# Fitting an antibody to a Sinorhizobium NUDIX hydrolase

A surface rich in charged side chains is comfortable in water, so a binder must replace the water it displaces with well-placed charges, hydrogen bonds and close packing. That is the problem posed by this NUDIX hydrolase domain-containing protein from Sinorhizobium. All structures and binding effects here come from computation, not experiment.

Target: MSPDAQKVLIYATWRGSLLVFDEPDFPEIELQVPGGTIEPGESPEGAARREFFEETGLTLPDTATQFATRDFRYGKGDREICHRRHYFHVALEGEQRQT

Starting antibody Fv: VH: QVQLVQSGAEMKKPGASVKVSCKASGYTITKYNLHWVRQAPGQGLEWMGWINRKSGNTNYAQKFQDWVTMTRDTSINTAYMELRLRSDDTAVYYCARLVFTGSSPSFADWGQGTLVTVSS VL: DIQMTQSPSFLSASVGDRVTITCRASQGIDTYVAWYQQKPGKAPKLLIYAASNLARGVPSRFGGSGSGTEFTLTISSLQPEDFATYYCQQFYQGTSTFGPGTKVEIK

Co-folded model of the target and the binder:
Amino acid sequence: MSPDAQKVLIYATWRGSLLVFDEPDFPEIELQVPGGTIEPGESPEGAARREFFEETGLTLPDTATQFATRDFRYGKGDREICHRRHYFHVALEGEQRQT
Amino acid sequence: QVQLVQSGAEMKKPGASVKVSCKASGYTITKYNLHWVRQAPGQGLEWMGWINRKSGNTNYAQKFQDWVTMTRDTSINTAYMELRLRSDDTAVYYCARLVFTGSSPSFADWGQGTLVTVSS
Amino acid sequence: DIQMTQSPSFLSASVGDRVTITCRASQGIDTYVAWYQQKPGKAPKLLIYAASNLARGVPSRFGGSGSGTEFTLTISSLQPEDFATYYCQQFYQGTSTFGPGTKVEIK
Repeated sequence: MSPDAQKVLIYATWRGSLLVFDEPDFPEIELQVPGGTIEPGESPEGAARREFFEETGLTLPDTATQFATRDFRYGKGDREICHRRHYFHVALEGEQRQT
Repeated sequence: QVQLVQSGAEMKKPGASVKVSCKASGYTITKYNLHWVRQAPGQGLEWMGWINRKSGNTNYAQKFQDWVTMTRDTSINTAYMELRLRSDDTAVYYCARLVFTGSSPSFADWGQGTLVTVSS
Repeated sequence: DIQMTQSPSFLSASVGDRVTITCRASQGIDTYVAWYQQKPGKAPKLLIYAASNLARGVPSRFGGSGSGTEFTLTISSLQPEDFATYYCQQFYQGTSTFGPGTKVEIK
């Protein structure tokens, strides 16, 4: 039951709007929230802080909370790939917006 | 062994553009954000901006907005910084890789620097 | 934006002296500070990350401390190869800013 990878996704809101970005190098990919793969030895909280800073340039506030964990399964060739997704929410304050 | 090797020195006039390259080896540039930092002669380090590892989206310091363009070519593992030059843009330009050790960011790896001289 | 200041701007010291360089942030930045050494004609070299952790290969005479708004870099016994300029850098906001630098000269 071990996943092939573990991921974090950060749903950051500011005045009711969700922080999203596109992927200009890969235009076929739809808008996404900040996130990425949890690295070896990294906690989900640590990965969320790292990925959020890398994607947005902002420090993830300590008020961010994990609200869900779900396994996402899809086919790749003749295998089923399982990613365990850790979902975080944070309400941002102030006027520091990057995208 | 991570290395960032930058293109050679340039001499330009005000109003021209310069495009500095930063070729990475020992890692794939889609795995780490890359930043650009400059240093005018005898002056301190000045952050210019970064290009996002996954999306290729950019974030520029306000003073360089509209003047700088950061791009990359993932097929040759190379990043670029292009600057529309003014007379006060003489500096050494560095690329630097953002690395997290645990939850702690730093610029662990730097290019050797590229001197851009702007003379009238 | 977060402003970083450093003191002193210059210092002269003898080989063997203890040297302390201070960096201050205009707001609390937790421990999101790195320190760099730069010698003339060379790129900066990472010394300290997260305010107090020695980077790989950095001699144990270098140390860092601080949190919030005040940070120090200490060289416990200055060596001739430590003649350089030292910079702090904040990583709390993505518009990452450097201190103005402290030039260390050997008497």

Numbering is sequential along each chain, and antibody residues are labelled VH or VL. Each variant is built on and compared with the template, the best design so far. The first template is the starting Fv, which has no reliably modelled binding position.

## Variant 1

Q: How does VH N52R/R53Q/F100Y/S103G affect the predicted thermodynamic favourability of binding?

A: It goes down. The replacements shift a positive charge along CDR-H2, and add a ring hydroxyl and backbone freedom to CDR-H3. Neither design docks convincingly, so contacts cannot explain the decline. The template stays.

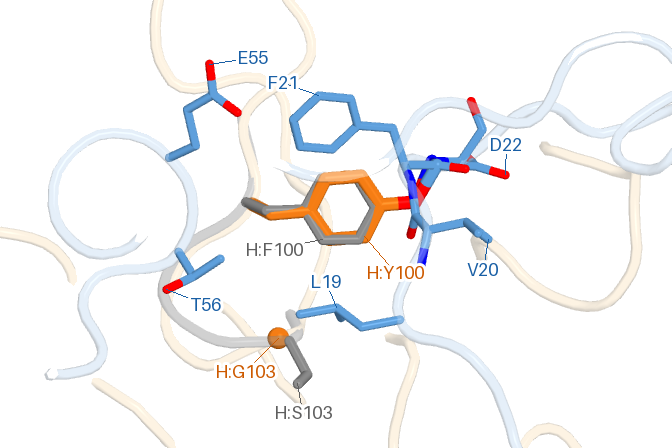
VH F100Y/S103G near target F21, D22 and E55, with the old binder laid onto the new pose, old side chains gray, new ones orange and target residues blue. Only one of the repeated predictions is pictured each time, with dashes for its possible hydrogen bonds; some don't hold up in repeat predictions, and the text doesn't count them.

## Variant 2

Q: Is VH N33Y/G56R with VL Y32V/Y92G predicted to bind more strongly or more weakly than the template?

A: More weakly. VH CDR-H1 and CDR-H2 gain bulk, while VL CDR-L1 and CDR-L3 each lose an aromatic ring. The docking remains uncertain and offers no explanation. Nothing is kept.

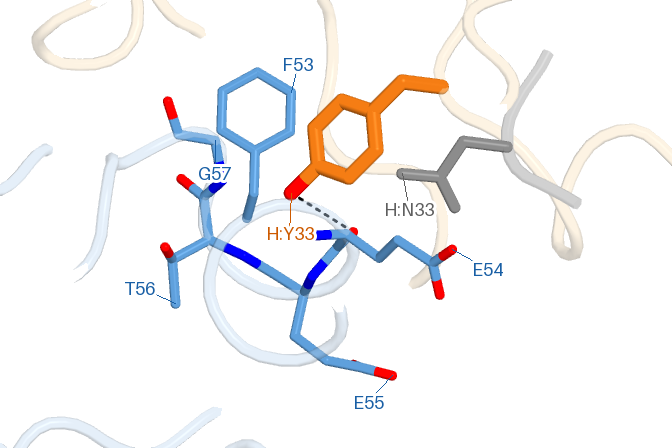
VH N33Y beside target F53, E54 and E55.

## Variant 3

Q: True or false: VH K54R/G56S/N57A with VL F91D would boost predicted affinity.

A: False; it goes down. CDR-H2 keeps its charge, and an acid replaces a ring in CDR-L3. Again there is no dependable interface to interpret, and the starting Fv remains the template.

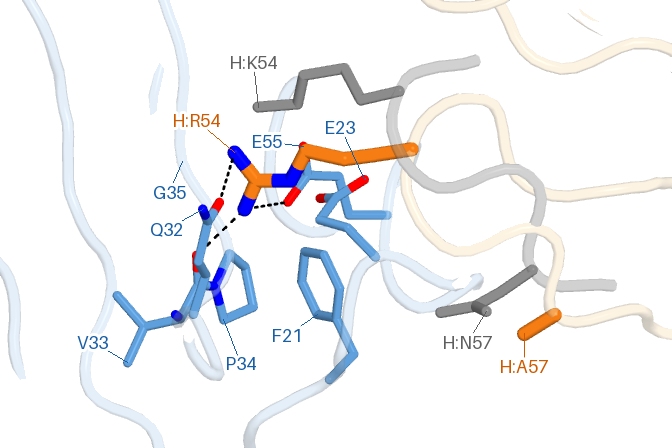
VH K54R/N57A near target E23, G35 and E55.

## Variant 4

Q: Is VH S55R/F100W with VL Y32R/Q93N expected to enhance or reduce affinity?

A: It is expected to enhance it, and a credible complex now appears. In CDR-H2, VH R55 lies against target F21 and forms a salt bridge with target E23, which is beyond a serine's usual reach. In CDR-H3, VH W100 rests on target R49, R50 and F53, where a broad indole plausibly suits both the arginines and the ring.

VL R32 hydrogen-bonds to target T59 but sits near the like charge of target R49. VL N93 only grazes the target. No replacement can take sole credit, and all four enter the template.

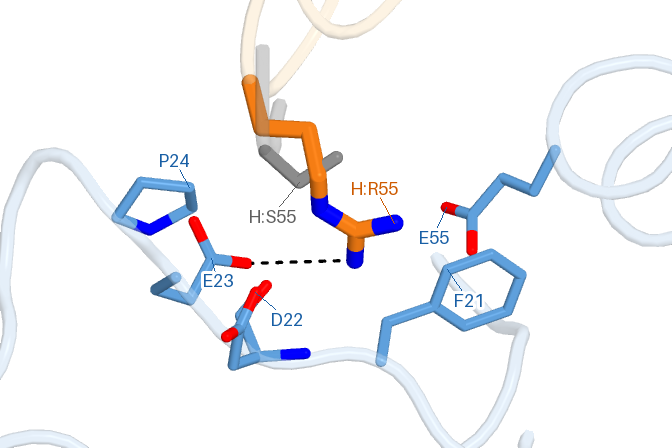
VH S55R near target F21 and E23.

## Variant 5

Q: Does VH N52H with VL Y92H/N93D/S96D leave predicted binding unchanged?

A: No, it goes down, and the docking becomes unreliable. In the template, VH N52 hydrogen-bonds to the backbone of target E54, and VL Y92 lies against target T59, bonding through its own backbone. Histidines may fit these places poorly. The two aspartates bring charge to the lightly contacted edge of target F53, which may also be costly. The template stays.

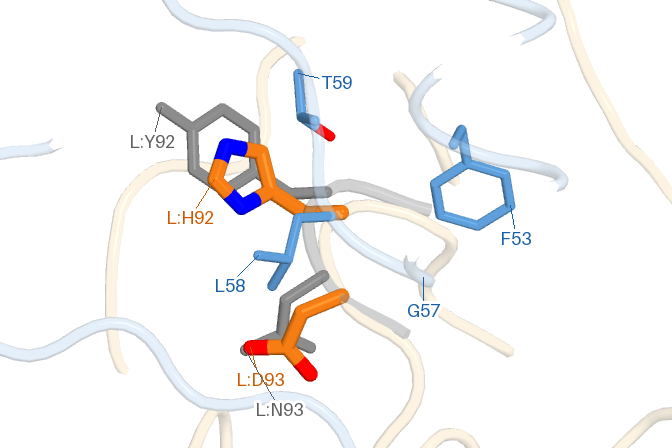
VL Y92H/N93D beside target F53, G57 and T59.

## Variant 6

Q: What does VH N52L with VL R32Y/N93Q/G94A do to modelled binding?

A: It impairs it, leaving no trustworthy complex. Leucine's side chain cannot reproduce the hydrogen bond from VH N52 to target E54. Reverting VL R32 removes a repulsion with target R49 but gives up the arginine's bond to target T59. The effect on the backbone bond between VL G94 and target G57 is unknown. All four replacements are dropped.

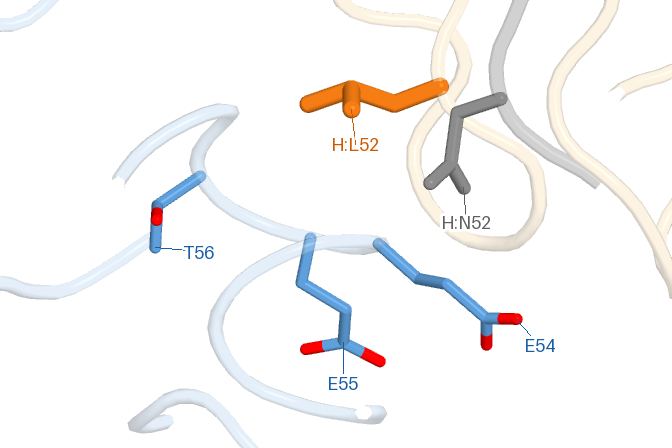
VH N52L beside target E54, E55 and T56.

## Variant 7

Q: How does VH N33R/N52S/L98F with VL Y92R affect the predicted favourability of binding?

A: It falls sharply, and the binding position becomes uncertain. VH N33 and N52 both hydrogen-bond to the backbone of target E54 in the template. Arginine may be too long for that job and serine too short. Enlarging VH L98 beside target F53, or charging VL position 92 beside target T59, could also contribute. The template stays.

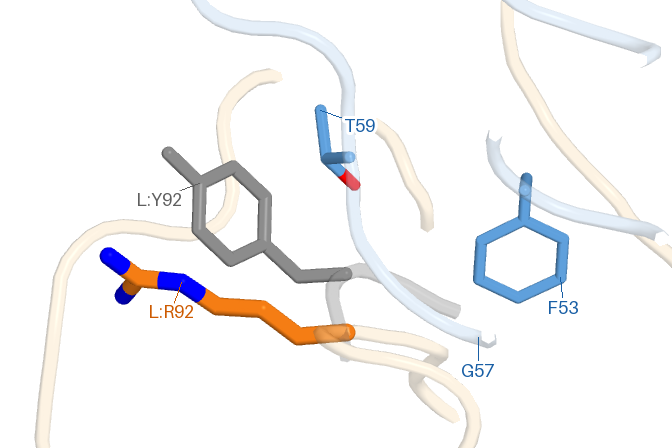
VL Y92R near target F53, G57 and T59, with the variant laid onto the earlier design's pose.

## Variant 8

Q: Is VH R55K with VL R32Q/Y92I/G94K predicted to be a stronger or a weaker binder than the template?

A: A much weaker one, without a credible docking. Lysine keeps the charge of VH R55 but lacks its flat guanidinium group, which may suit target F21 and E23. The VL replacements simultaneously alter three residues that hydrogen-bond to target G57 or T59, so the cause is unresolved. None is kept.

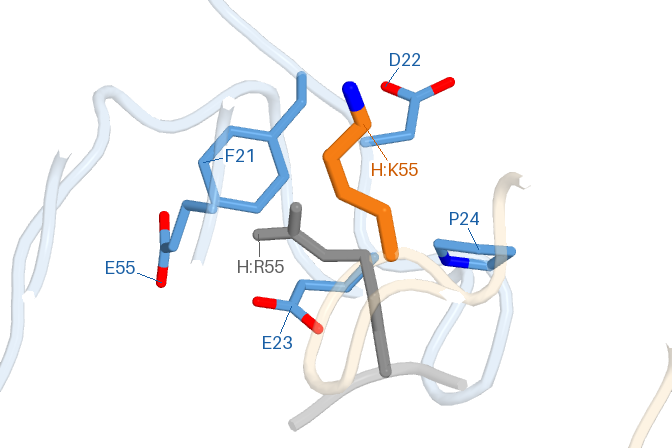
VH R55K near target F21 and E23.

## Variant 9

Q: True or false: VH S103D with VL Y92M/N93T/G94A would boost predicted affinity.

A: True, it goes up. VH S103 has no lasting contact, whereas D103 lies against target R49 and forms a salt bridge with it. VL A94 keeps the backbone bond to target G57 and adds packing against target F53 and G57. VL M92 still contacts target T59 but loses the backbone-to-backbone bond, and VL T93 remains peripheral.

The new charge pair and snugger fit plausibly outweigh that loss. VL G94A also appears in variant 6, so it guarantees nothing by itself. All four replacements join the template.

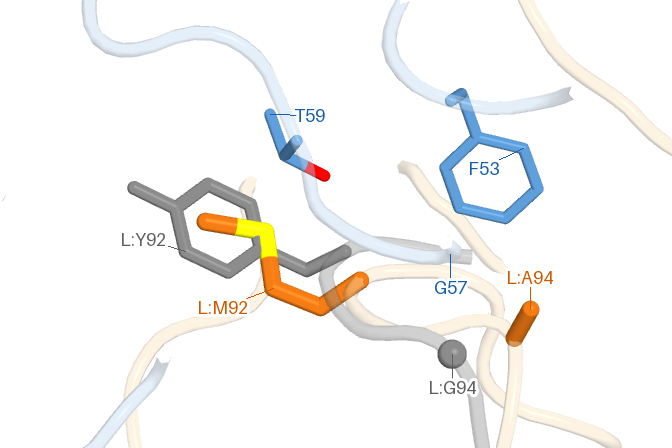
VL Y92M/G94A beside target F53, G57 and T59.

## Variant 10

Q: Is VH N52D with VL R32W/F91Y/A94G expected to enhance or reduce affinity?

A: It is expected to reduce it greatly, and no reliable complex forms. Aspartate resembles VH N52 in shape, but cannot donate a side-chain hydrogen bond and brings negative charge toward target E54. VL loses the arginine that bonds to target T59 and the methyl that touches target F53, while position 91 gains a hydroxyl. Any of these may matter. The template stays.

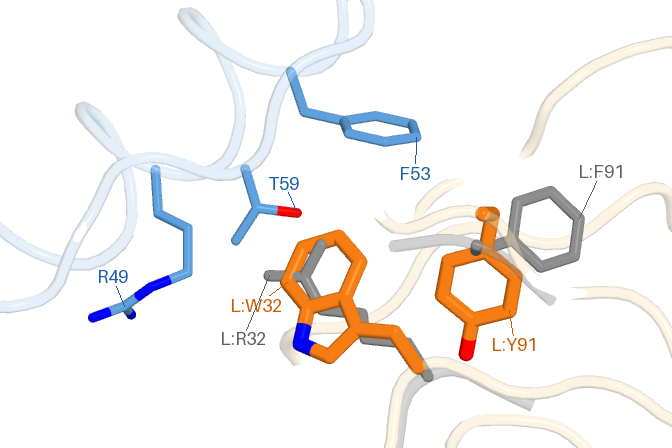
VL R32W/F91Y near target R49, F53 and T59.

## Variant 11

Q: Does VH N33H/K54R/W100Y with VL F91V leave predicted binding unchanged?

A: No, it drops steeply, and the docking is doubtful. In the template, VH K54 bridges target E51 and E55 and bonds to the backbone of target G35, an arrangement that may prefer lysine's compact tip. Tyrosine offers target R49, R50 and F53 less surface than VH W100 does, and the bond from VH N33 to target E54 is also at risk. Nothing carries forward.

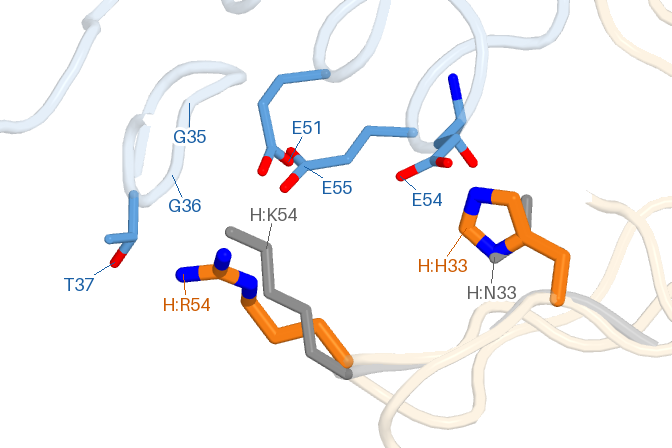
VH K54R/N33H near target G35, E51, E54 and E55, with the variant laid onto the earlier design's pose.

## Variant 12

Q: What does VH G56R/L98M/P105V with VL R32T do to modelled binding?

A: It impairs it severely, leaving the binding position unsettled. VH P105 rests on target F53, with VH L98 at the fringe, so replacing both may reshape CDR-H3. Threonine may be too short to reach target T59 as VL R32 does. Although VH G56 lies near target D25, the variant gives no dependable sign of a new salt bridge there. The template stays.

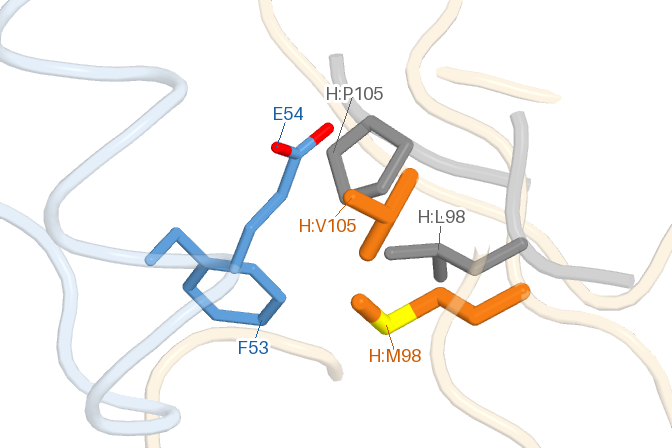
VH L98M/P105V beside target F53 and E54.

## Variant 13

Q: How does VH N33K/G56S/N59Y/L98P affect the predicted favourability of binding?

A: It goes down a long way, with no convincing complex. VH N33 bonds to the backbone of target E54, so a lysine complementing that residue's charge need not be a good substitute. The other three positions make only faint contacts, though proline could distort the base of CDR-H3. None is kept.

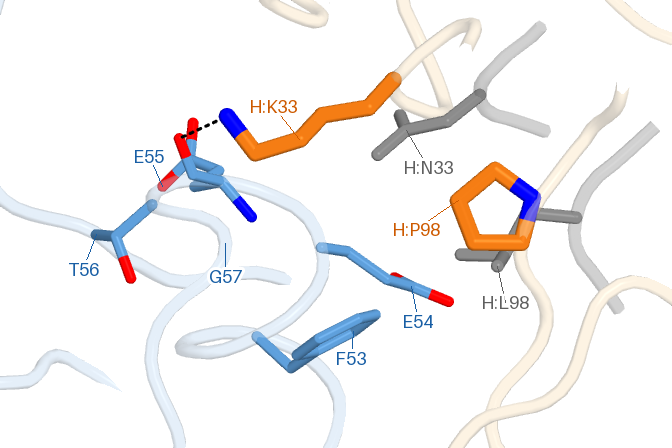
VH N33K/L98P near target F53, E54 and E55.

## Variant 14

Q: Is VH K54R/R55H/G56N/N59Y predicted to bind more strongly or more weakly than the template?

A: More weakly, although it still docks. VH R54 keeps its links to target G35 and E55 but trades target E51 for E23. VH H55 still lies against target F21 but loses the arginine's salt bridges to target E23 and E55. VL A94 also loses its packing against target F53.

In return, VH N56 hydrogen-bonds to target D25, VH Y59 meets target Q98 and T99, and VH R53 settles against target E54. These gains apparently cannot repay the lost charge pairs. The template stays.

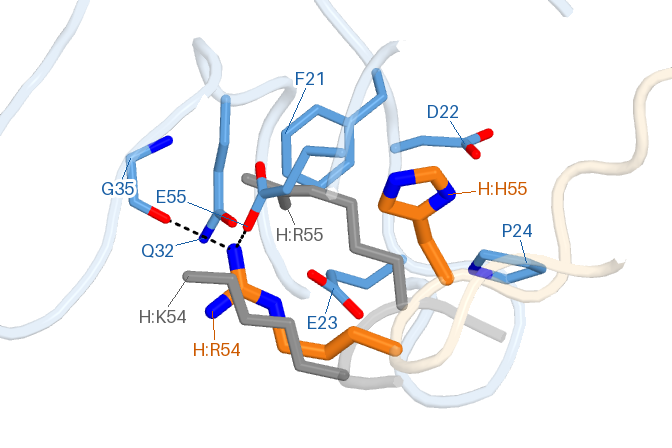
VH R55H/K54R near target F21, E23, G35 and E55.

## Variant 15

Q: True or false: VL F91L/M92Y/T93N/T95P would boost predicted affinity.

A: True, it goes up. VL Y92 restores the backbone-to-backbone bond with target T59. VL N93, replacing a threonine that only skims the surface, lies against target L58 and bonds to the backbone of target T59. VL L91 remains marginal, and VL P95 has no steady contact.

Asparagine makes only slight contact at this position in variant 4, so its new neighbours may reposition CDR-L3. The gain comes despite less packing from VH K54 and VL A94, and the return of VL R32 toward target R49. All four replacements are kept.

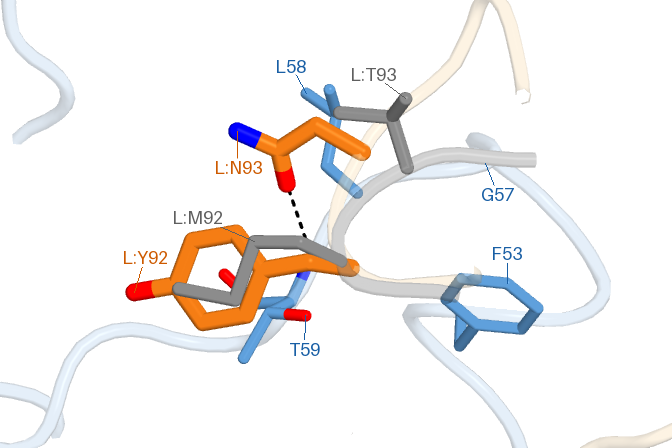
VL M92Y/T93N beside target G57, L58 and T59.

## What this target wants

Variant 15 is the best overall, predicted to bind far better than the start, with moderate confidence in its interface. It carries VH S55R/F100W/S103D and VL Y32R/F91L/Q93N/G94A/T95P.

Final Fv: VH: QVQLVQSGAEMKKPGASVKVSCKASGYTITKYNLHWVRQAPGQGLEWMGWINRKRGNTNYAQKFQDWVTMTRDTSINTAYMELRLRSDDTAVYYCARLVWTGDSPSFADWGQGTLVTVSS VL: DIQMTQSPSFLSASVGDRVTITCRASQGIDTRVAWYQQKPGKAPKLLIYAASNLARGVPSRFGGSGSGTEFTLTISSLQPEDFATYYCQQLYNAPSTFGPGTKVEIK

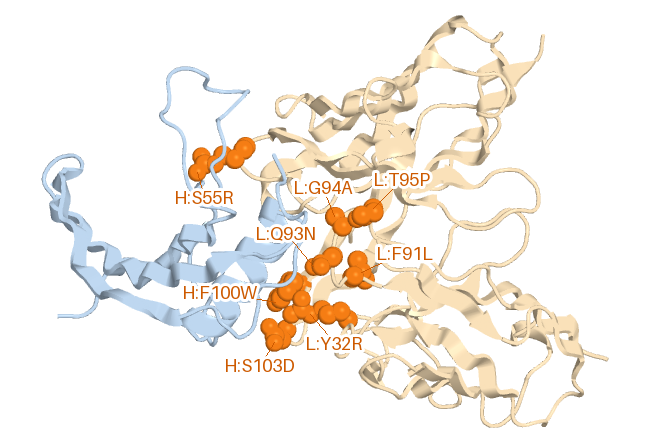
The final complex, with the target pale blue, the binder pale orange and side chains that differ from the start as orange spheres.

The predictions favor positive charges facing the target's acids. VH R53 pairs with target E51 and E54, VH K54 with target E51 and E55, VH R55 with target E23, and framework VH R72 with target D25. Target R49 instead suits an acid, VH D103. Around target F53, the models favor the rings of VH W100 and P105, while VH W50 covers target E55 and T56.

Exposed backbone calls for precise hydrogen bonding. VH N33 and N52 supply short amides to target E54. Along target G57 to T59, the favored arrangement uses the backbones of VL Y92 and a small VL A94, supported by VL N93 and R32.

The predictions discourage replacing either of those VH asparagines, shrinking VH W100, exchanging VH K54 or R55 even for another basic residue, or giving up VL R32 despite its nearby like charge. Because replacements always come in groups, these cautions are inferences about each position.